Editing a nanobody against a DUF424 domain-containing protein

The surface this nanobody covers is made mostly of beta strands and nearby loops, with a mix of aromatic, aliphatic and polar side chains. It belongs to the target, a DUF424 domain-containing protein from Sulfolobaceae.

Target sequence: MDVIVKVLHKEDNVFVNVCETELLGKKFRENGLLLDVNLEFYEGDPMELDAALSMVNQATVMSLVGNRLVDEAIKRGIVHKNSTLKVAGVAFAQVYNL

Starting nanobody: EVQLLESGGGLVQPGGSLRLSCAASGFTLSDNDMSWVRQAPGKGPEWVSGIDSKLGITYYAASVKGRFTISRDNSKNTLYLQMNSLRAEDTAVYYCARSINPFGGVFIEPRGQGTLVTVSS

The predicted pose of the binder on its target:
Amino acid sequence: MDVIVKVLHKEDNVFVNVCETELLGKKFRENGLLLDVNLEFYEGDPMELDAALSMVNQATVMSLVGNRLVDEAIKRGIVHKNSTLKVAGVAFAQVYNL
Amino acid sequence: EVQLLESGGGLVQPGGSLRLSCAASGFTLSDNDMSWVRQAPGKGPEWVSGIDSKLGITYYAASVKGRFTISRDNSKNTLYLQMNSLRAEDTAVYYCARSINPFGGVFIEPRGQGTLVTVSS
């Protein structure tokens, strides 16, 4: 499976956290930024990348960690390239469906 | 220029309480997801708590849930962390940060100097 998907429900909000499988549990630091793919919020179910991105319609907030994942999200128009962030070469993006 | 100034740390006995403050300047605190992160001696940074700017929802690491409360006062552009029932393992330097993800994960420079919390009997 390409990615790991964690779904969290908090009040009336649905948070869908997606990371590329190999990034789970890792920390990346660069220039005072820390990207922490911690297990509490990212450990979930294995999923194919295409299926995970299709969950955007279910999510109040979707977070994405990984270069392939974020590039595909940009391609699909889910995330604008100017709203992404890289830490030590690893891309992060977040989408709000409010 | 973006600045974050942490304060309110100190020496406290186990079971005690402290309230940390983070005064923000150069940006509107309520427009940003914010987090508290701590770093104990000899360990890496650990996300503690976050607040979502758009939803106002608060989040806590399992190790502090039920004991710590994050809040903000937008009129003072200040973030708070109320820490109750403190334990020795809460000893750390505490930092506030702008973050991209209120569950932990990503926070953005600048990070302040931090404020030291020491819990010892």

Every structure and every effect on binding here is a computed prediction, not a measurement. Each round edits the parent, meaning the best nanobody so far. Numbering runs sequentially along each chain, not by an antibody scheme, and residues are the binder's unless marked as the target's.

Problem 1. What would you expect I to K at position 57, in CDR2, to do to binding strength?

Solution. Probably weaken it, so the parent stays. I57 rests against target K10 and N13, whereas the lysine cannot be placed with confidence. Repulsion from target K10 is plausible, but there are no reliable new contacts to support the idea.

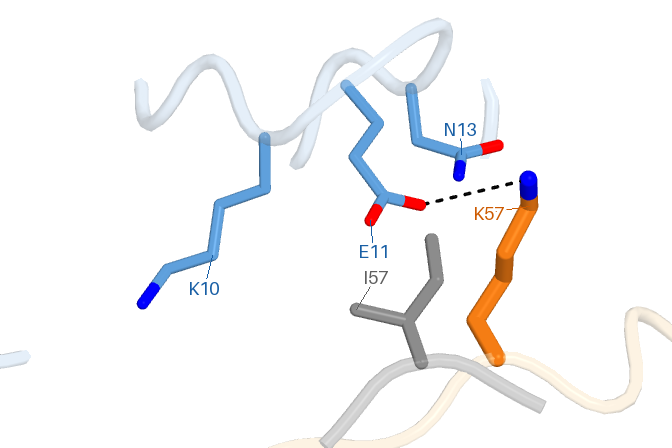
I to K at position 57, with the old side chain gray, the new one orange, and target K10, E11 and N13 blue. Throughout, dashed lines are the polar contacts of just the one model drawn; a bond that most other predictions lack is treated as absent in the text.

Problem 2. Would a variant with D to N at position 33, in CDR1, and G to S at position 105, in CDR3, bind better or worse than the parent?

Solution. Better, by prediction, and both edits carry forward. D33 hydrogen-bonds to target Y96, which N33 only grazes. S105 keeps glycine's backbone hydrogen bond with target D36, while N101 loses its bond to target Y42. These contacts do not explain the gain, and neither edit can be credited alone.

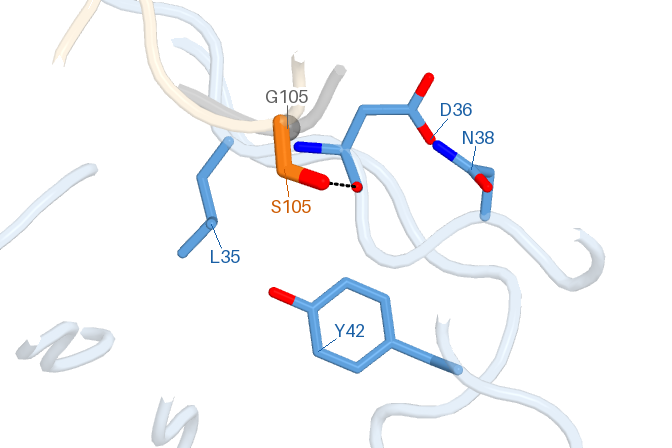
G to S at position 105, with target L35, D36, N38 and Y42.

Problem 3. How does a variant with D to S at position 52, in CDR2, compare with the parent in affinity?

Solution. It is predicted to fall short and is dropped. D52 hydrogen-bonds to target Y96, but serine finds no lasting partner, perhaps because it is too short. L55 also loses contact with target F15, and framework P45 its backbone bond to target K27.

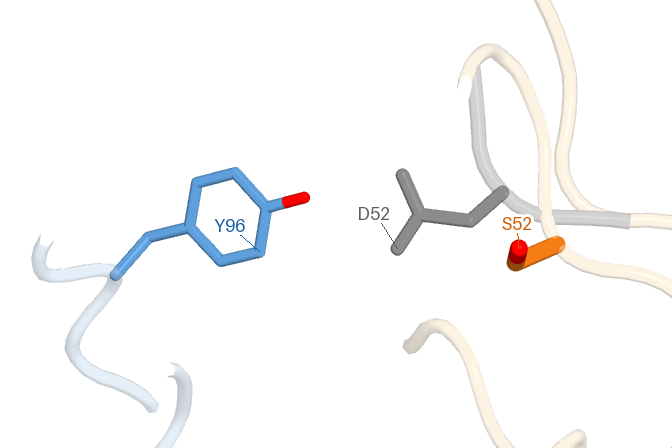
D to S at position 52, with target Y96.

Problem 4. Suppose the budget covers only variants that improve binding. Does Y to F at position 59, in CDR2, qualify?

Solution. It qualifies: predicted binding goes up, making this the parent. Tyrosine lies against target F15, while phenylalanine reaches both target F15 and F41. Shedding the polar hydroxyl probably lets the ring settle against this aromatic patch. Elsewhere, D52 fits more closely against target Y96, and P45 loses its backbone bond to target K27.

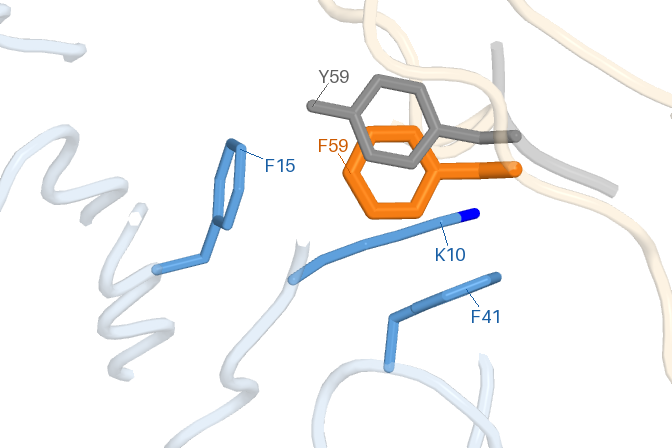
Y to F at position 59, with target K10, F15 and F41.

Problem 5. Is the nanobody a worse binder after D to I at position 52 and F to V at position 107, in CDR3?

Solution. Yes, it is predicted to bind worse, and the parent stands. I52 meets target F15 but gives up the hydrogen bond to target Y96, which K54 also leaves. V107 preserves the packing and backbone bond with target L34, and I100 gains a backbone bond to target Q94. Round 3 makes the lost aspartate the likelier cause, though valine may contribute.

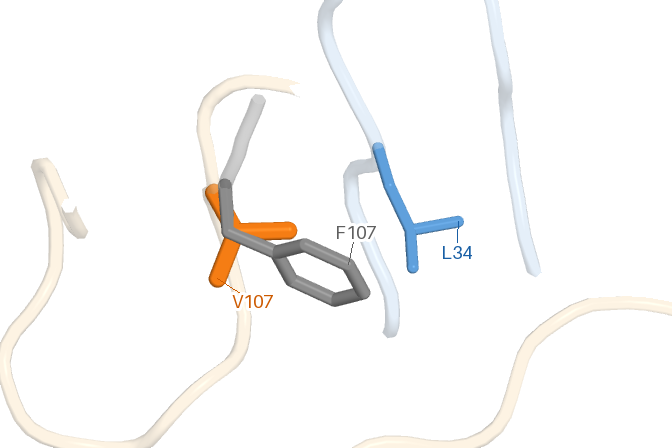
F to V at position 107, with target L34.

Problem 6. In what direction, if any, would I to Y at position 100 and V to L at position 106, both in CDR3, move binding?

Solution. Upward, as modelled, and both join the parent. I100 leans on target F92; Y100 instead meets target L33 and L85 and makes a backbone hydrogen bond to target Q94. L106 retains valine's partners, target L35 and F92, and E109 picks up target L34. Larger side chains may fill this hydrophobic area better, but their separate shares are unknown.

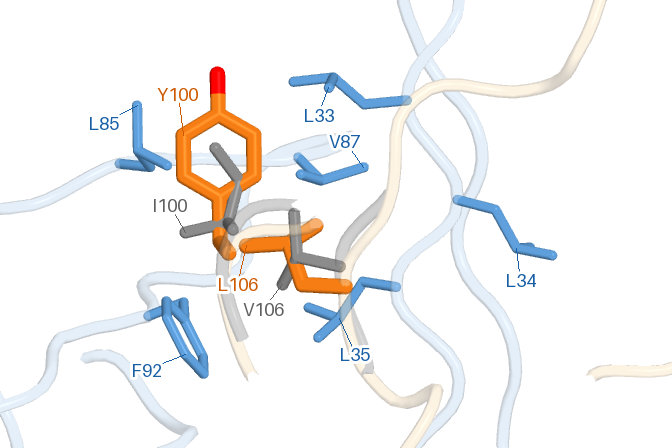
I to Y at position 100 and V to L at position 106, with target L33, L35, L85 and F92.

Problem 7. What would you expect from F to Y at position 59 together with S to G at position 105?

Solution. Much weaker predicted binding, so neither reversion is kept. Y59 holds target F15 but lets go of target K10 and F41. In this parent, S105 touches and hydrogen-bonds to target Y42; glycine retains only the backbone bond with target D36. New contacts, including a bond from N101 to target Y42, apparently do not compensate. Round 4 implicates position 59, and losing serine may add to the cost.

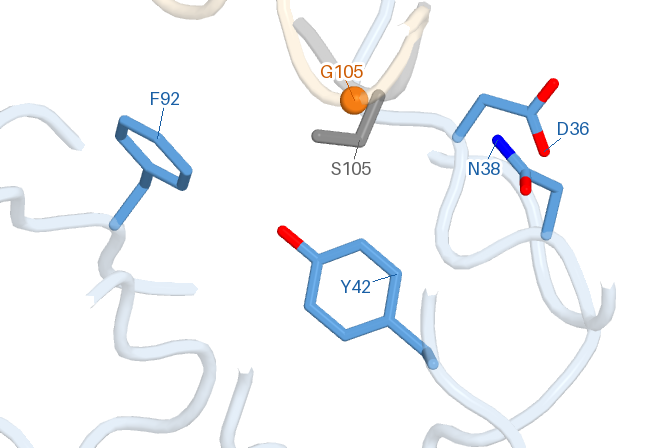
S to G at position 105, with target D36, N38, Y42 and F92.

Problem 8. Would a variant with G to P at position 104, in CDR3, bind the target more or less tightly than the parent?

Solution. Far less tightly, by prediction, and glycine stays. G104 only brushes target D36 and N38, while proline presses against target N38 and F41. The added contact does not explain the drop. Proline restricts the backbone, so it may forbid a loop shape that glycine allows.

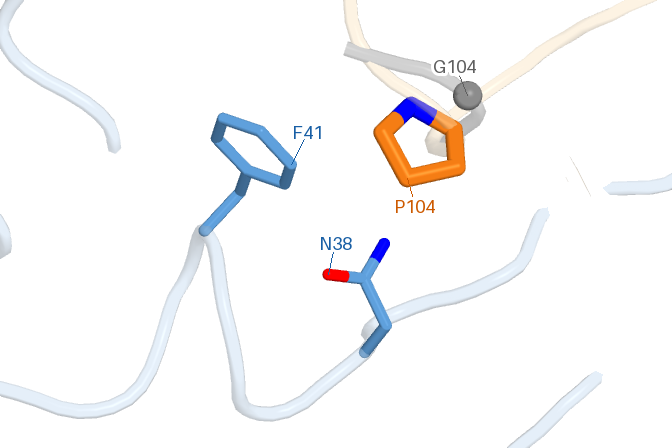
G to P at position 104, with target N38 and F41.

Problem 9. How does affinity after S to K at position 105 compare with the parent's?

Solution. Predicted affinity falls far short, so serine remains. Lysine keeps the backbone bond with target D36 but trades the hydrogen bond and packing at target Y42 for contact with target N38. Y100 also loses its bond to target Q94, and F103 its contact with target L8. A long, charged side chain probably unsettles the loop here.

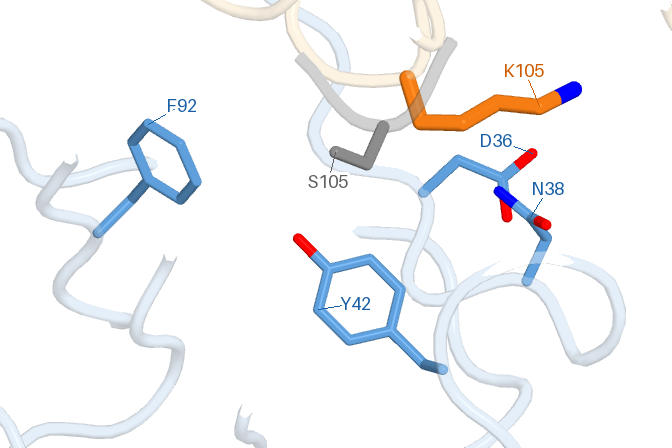
S to K at position 105, with target D36, N38, Y42 and F92.

Problem 10. If only improvements are worth making, does I to S at position 108, in CDR3, qualify?

Solution. It does not: computed binding is about flat, and the parent is retained. Both side chains merely skim target G32 and L33, which may be why the change in polarity matters little, despite a few shifted contacts elsewhere.

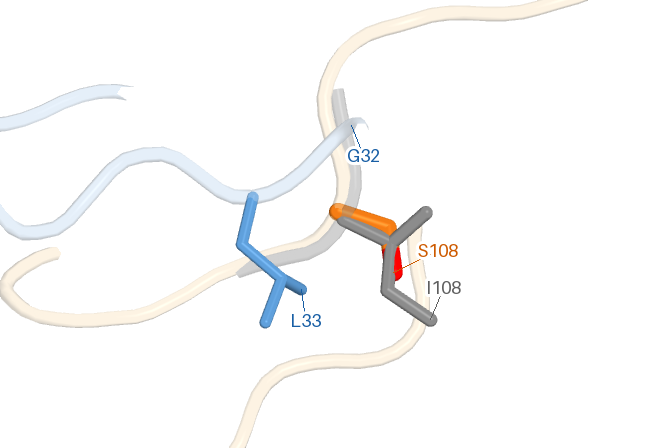
I to S at position 108, with target G32 and L33.

Problem 11. Is binding worse after N to I at position 33 and F to V at position 59?

Solution. Yes, predicted binding is worse, and both edits are dropped. Position 33 hardly engages the target either way. Valine keeps target F41 but loses target K10 and F15, while D52 and K54 disengage from target Y96. Valine may be too small to span the patch, though its effect is not isolated.

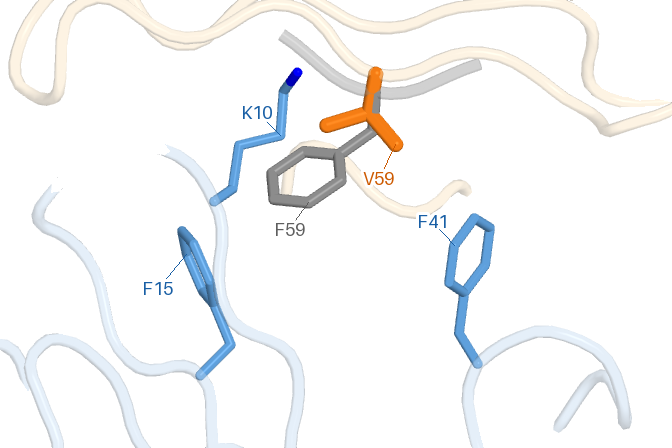
F to V at position 59, with target K10, F15 and F41.

Problem 12. Which way, if any, would K to L at position 54, in CDR2, and Y to M at position 100 move binding?

Solution. Downward, by prediction, leaving the parent in place. L54 keeps target Y96 but loses target L98. M100 keeps target L85 and the backbone bond to target Q94 but loses target L33. Either lost leucine contact could be responsible.

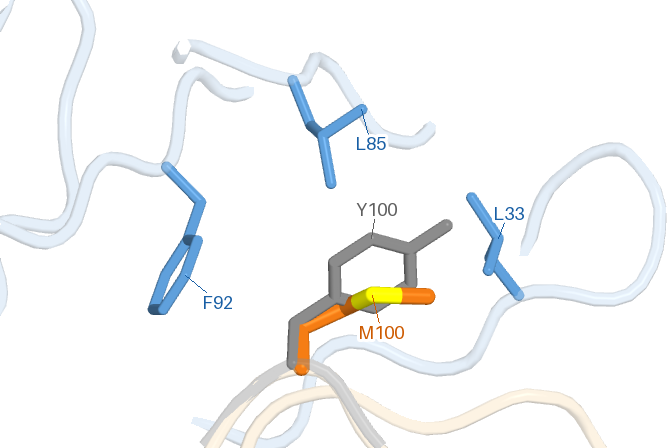
Y to M at position 100, with target L33, L85 and F92.

Problem 13. What, if anything, should L to F at position 55, in CDR2, do to binding?

Solution. It is expected to weaken it greatly, so leucine stays. L55 sits against target F15, T60 and Y96. Phenylalanine leaves target F15 and adds target N13 and L98, while D52, I57 and N101 lose packing against target Y96, E11 and F92, respectively. The ring's bulk may displace other parts of the interface.

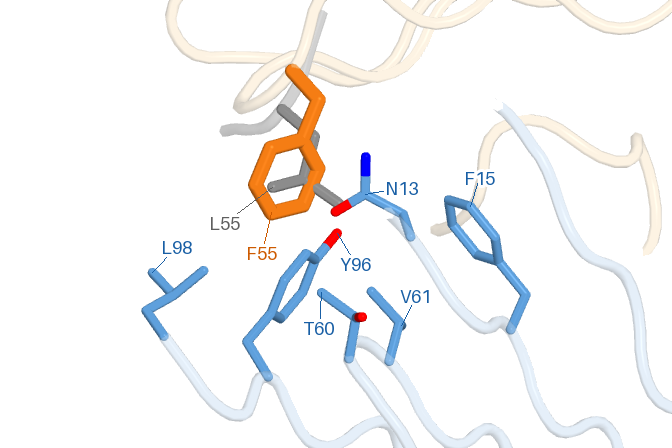
L to F at position 55, with target N13, F15, T60, Y96 and L98.

Problem 14. Would a variant with N to S at position 101 and F to G at position 103, both in CDR3, bind better or worse?

Solution. Worse, as computed, and it is set aside. F103 contacts target L8, F15, N17 and F41, whereas glycine scarcely reaches target N38 and F41. Serine loosens the hold of position 101 on target F92, and Y100 loses its bond to target Q94. The missing ring is a likely cause, but the edits are not tested separately.

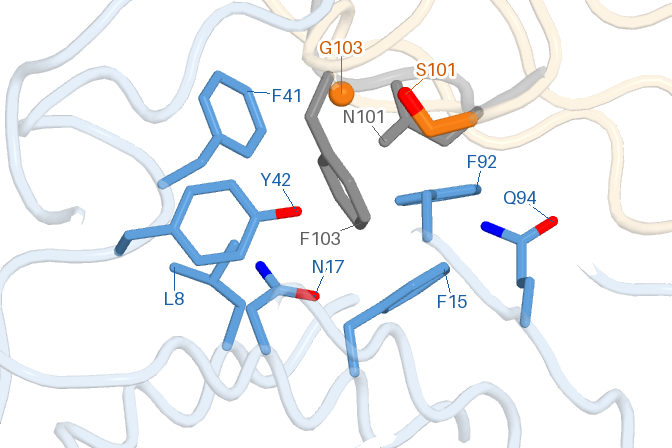
N to S at position 101 and F to G at position 103, with target L8, F15, N17, F41 and F92.

Problem 15. How does a variant with F to Y at position 107 compare with the parent in affinity?

Solution. It is predicted to outperform the parent and replaces it. Both residues lie against target L34 and pair with its backbone. The hydroxyl has no evident partner, so local contacts do not explain the gain. A new backbone hydrogen bond from F103 to target N38 suggests the loop may sit better.

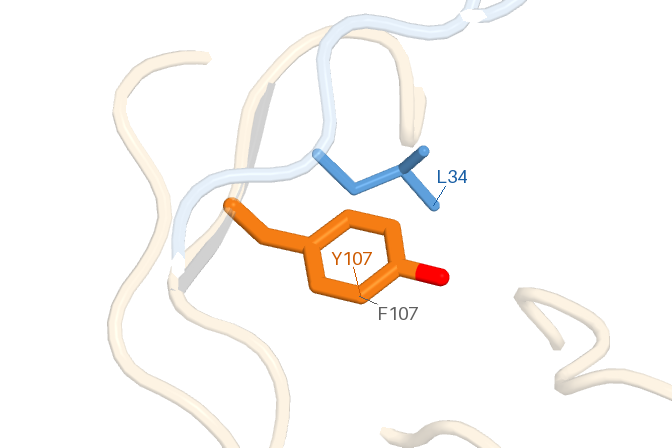
F to Y at position 107, with target L34.

Problem 16. With a budget for improvements only, does S to R at position 105 plus Y to N at position 107 qualify?

Solution. It does not: predicted binding drops steeply, and the parent stays. S105 engages target D36 and Y42, and Y107 target L34, but neither replacement can be positioned reliably. Arginine may fit poorly, as lysine seems to in round 9, and losing the ring at 107 could also matter.

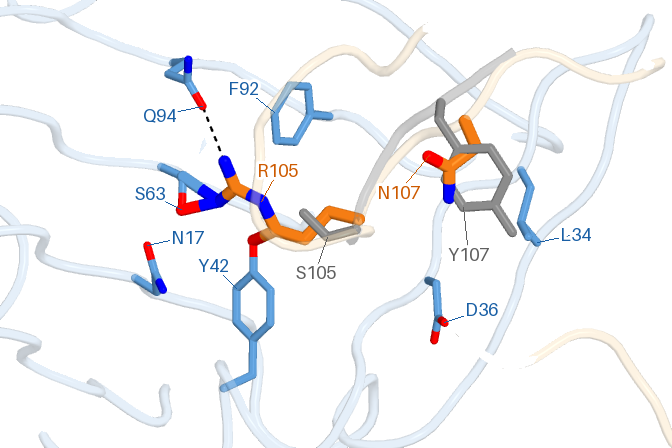
S to R at position 105 and Y to N at position 107, with target L34, D36, Y42 and F92.

The best design overall comes from round 15. It has a confidently modelled interface and is predicted to bind far better than the start. It carries D to N at position 33, Y to F at 59, I to Y at 100, G to S at 105, V to L at 106 and F to Y at 107.

Final nanobody: EVQLLESGGGLVQPGGSLRLSCAASGFTLSDNNMSWVRQAPGKGPEWVSGIDSKLGITFYAASVKGRFTISRDNSKNTLYLQMNSLRAEDTAVYYCARSYNPFGSLYIEPRGQGTLVTVSS

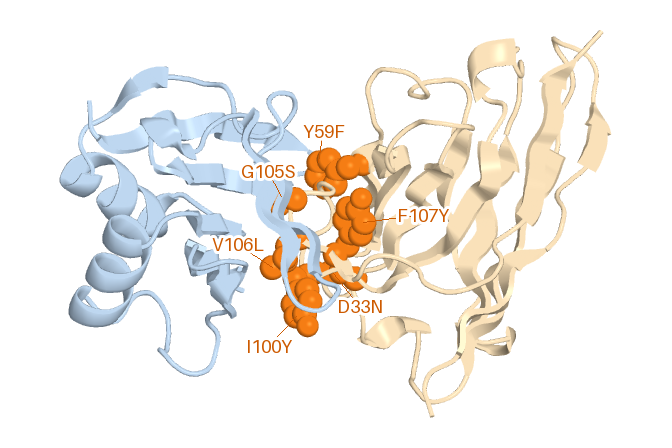
The final complex, with the target pale blue, the binder pale orange and side chains that differ from the start as orange spheres.

Against this target, the predictions favor hydrophobic side chains of fitting size, supported by hydrogen bonds. Phenylalanines at 59 and 103 cover target F15 and F41, with framework W47 also against the latter. In CDR2, the predictions favor aspartate at 52 to bond with target Y96, and aliphatic L55 and I57.

In CDR3, the favored design pairs the backbone at 105, 107 and 109 with target D36, L34 and G32. It has flexible glycine at 104, small polar serine at 105 beside target Y42, and tyrosine at 107. Y100 and L106, favored as a pair, cover target L35, L85 and F92, while position 108 tolerates serine.

The predictions argue against lysine at 57, phenylalanine at 55, proline at 104, long positive side chains at 105 and giving up the hydrogen bond at 52. Added contact alone is a poor guide, since the edits at 55 and 104 both reach new target residues and both sharply lower predicted binding.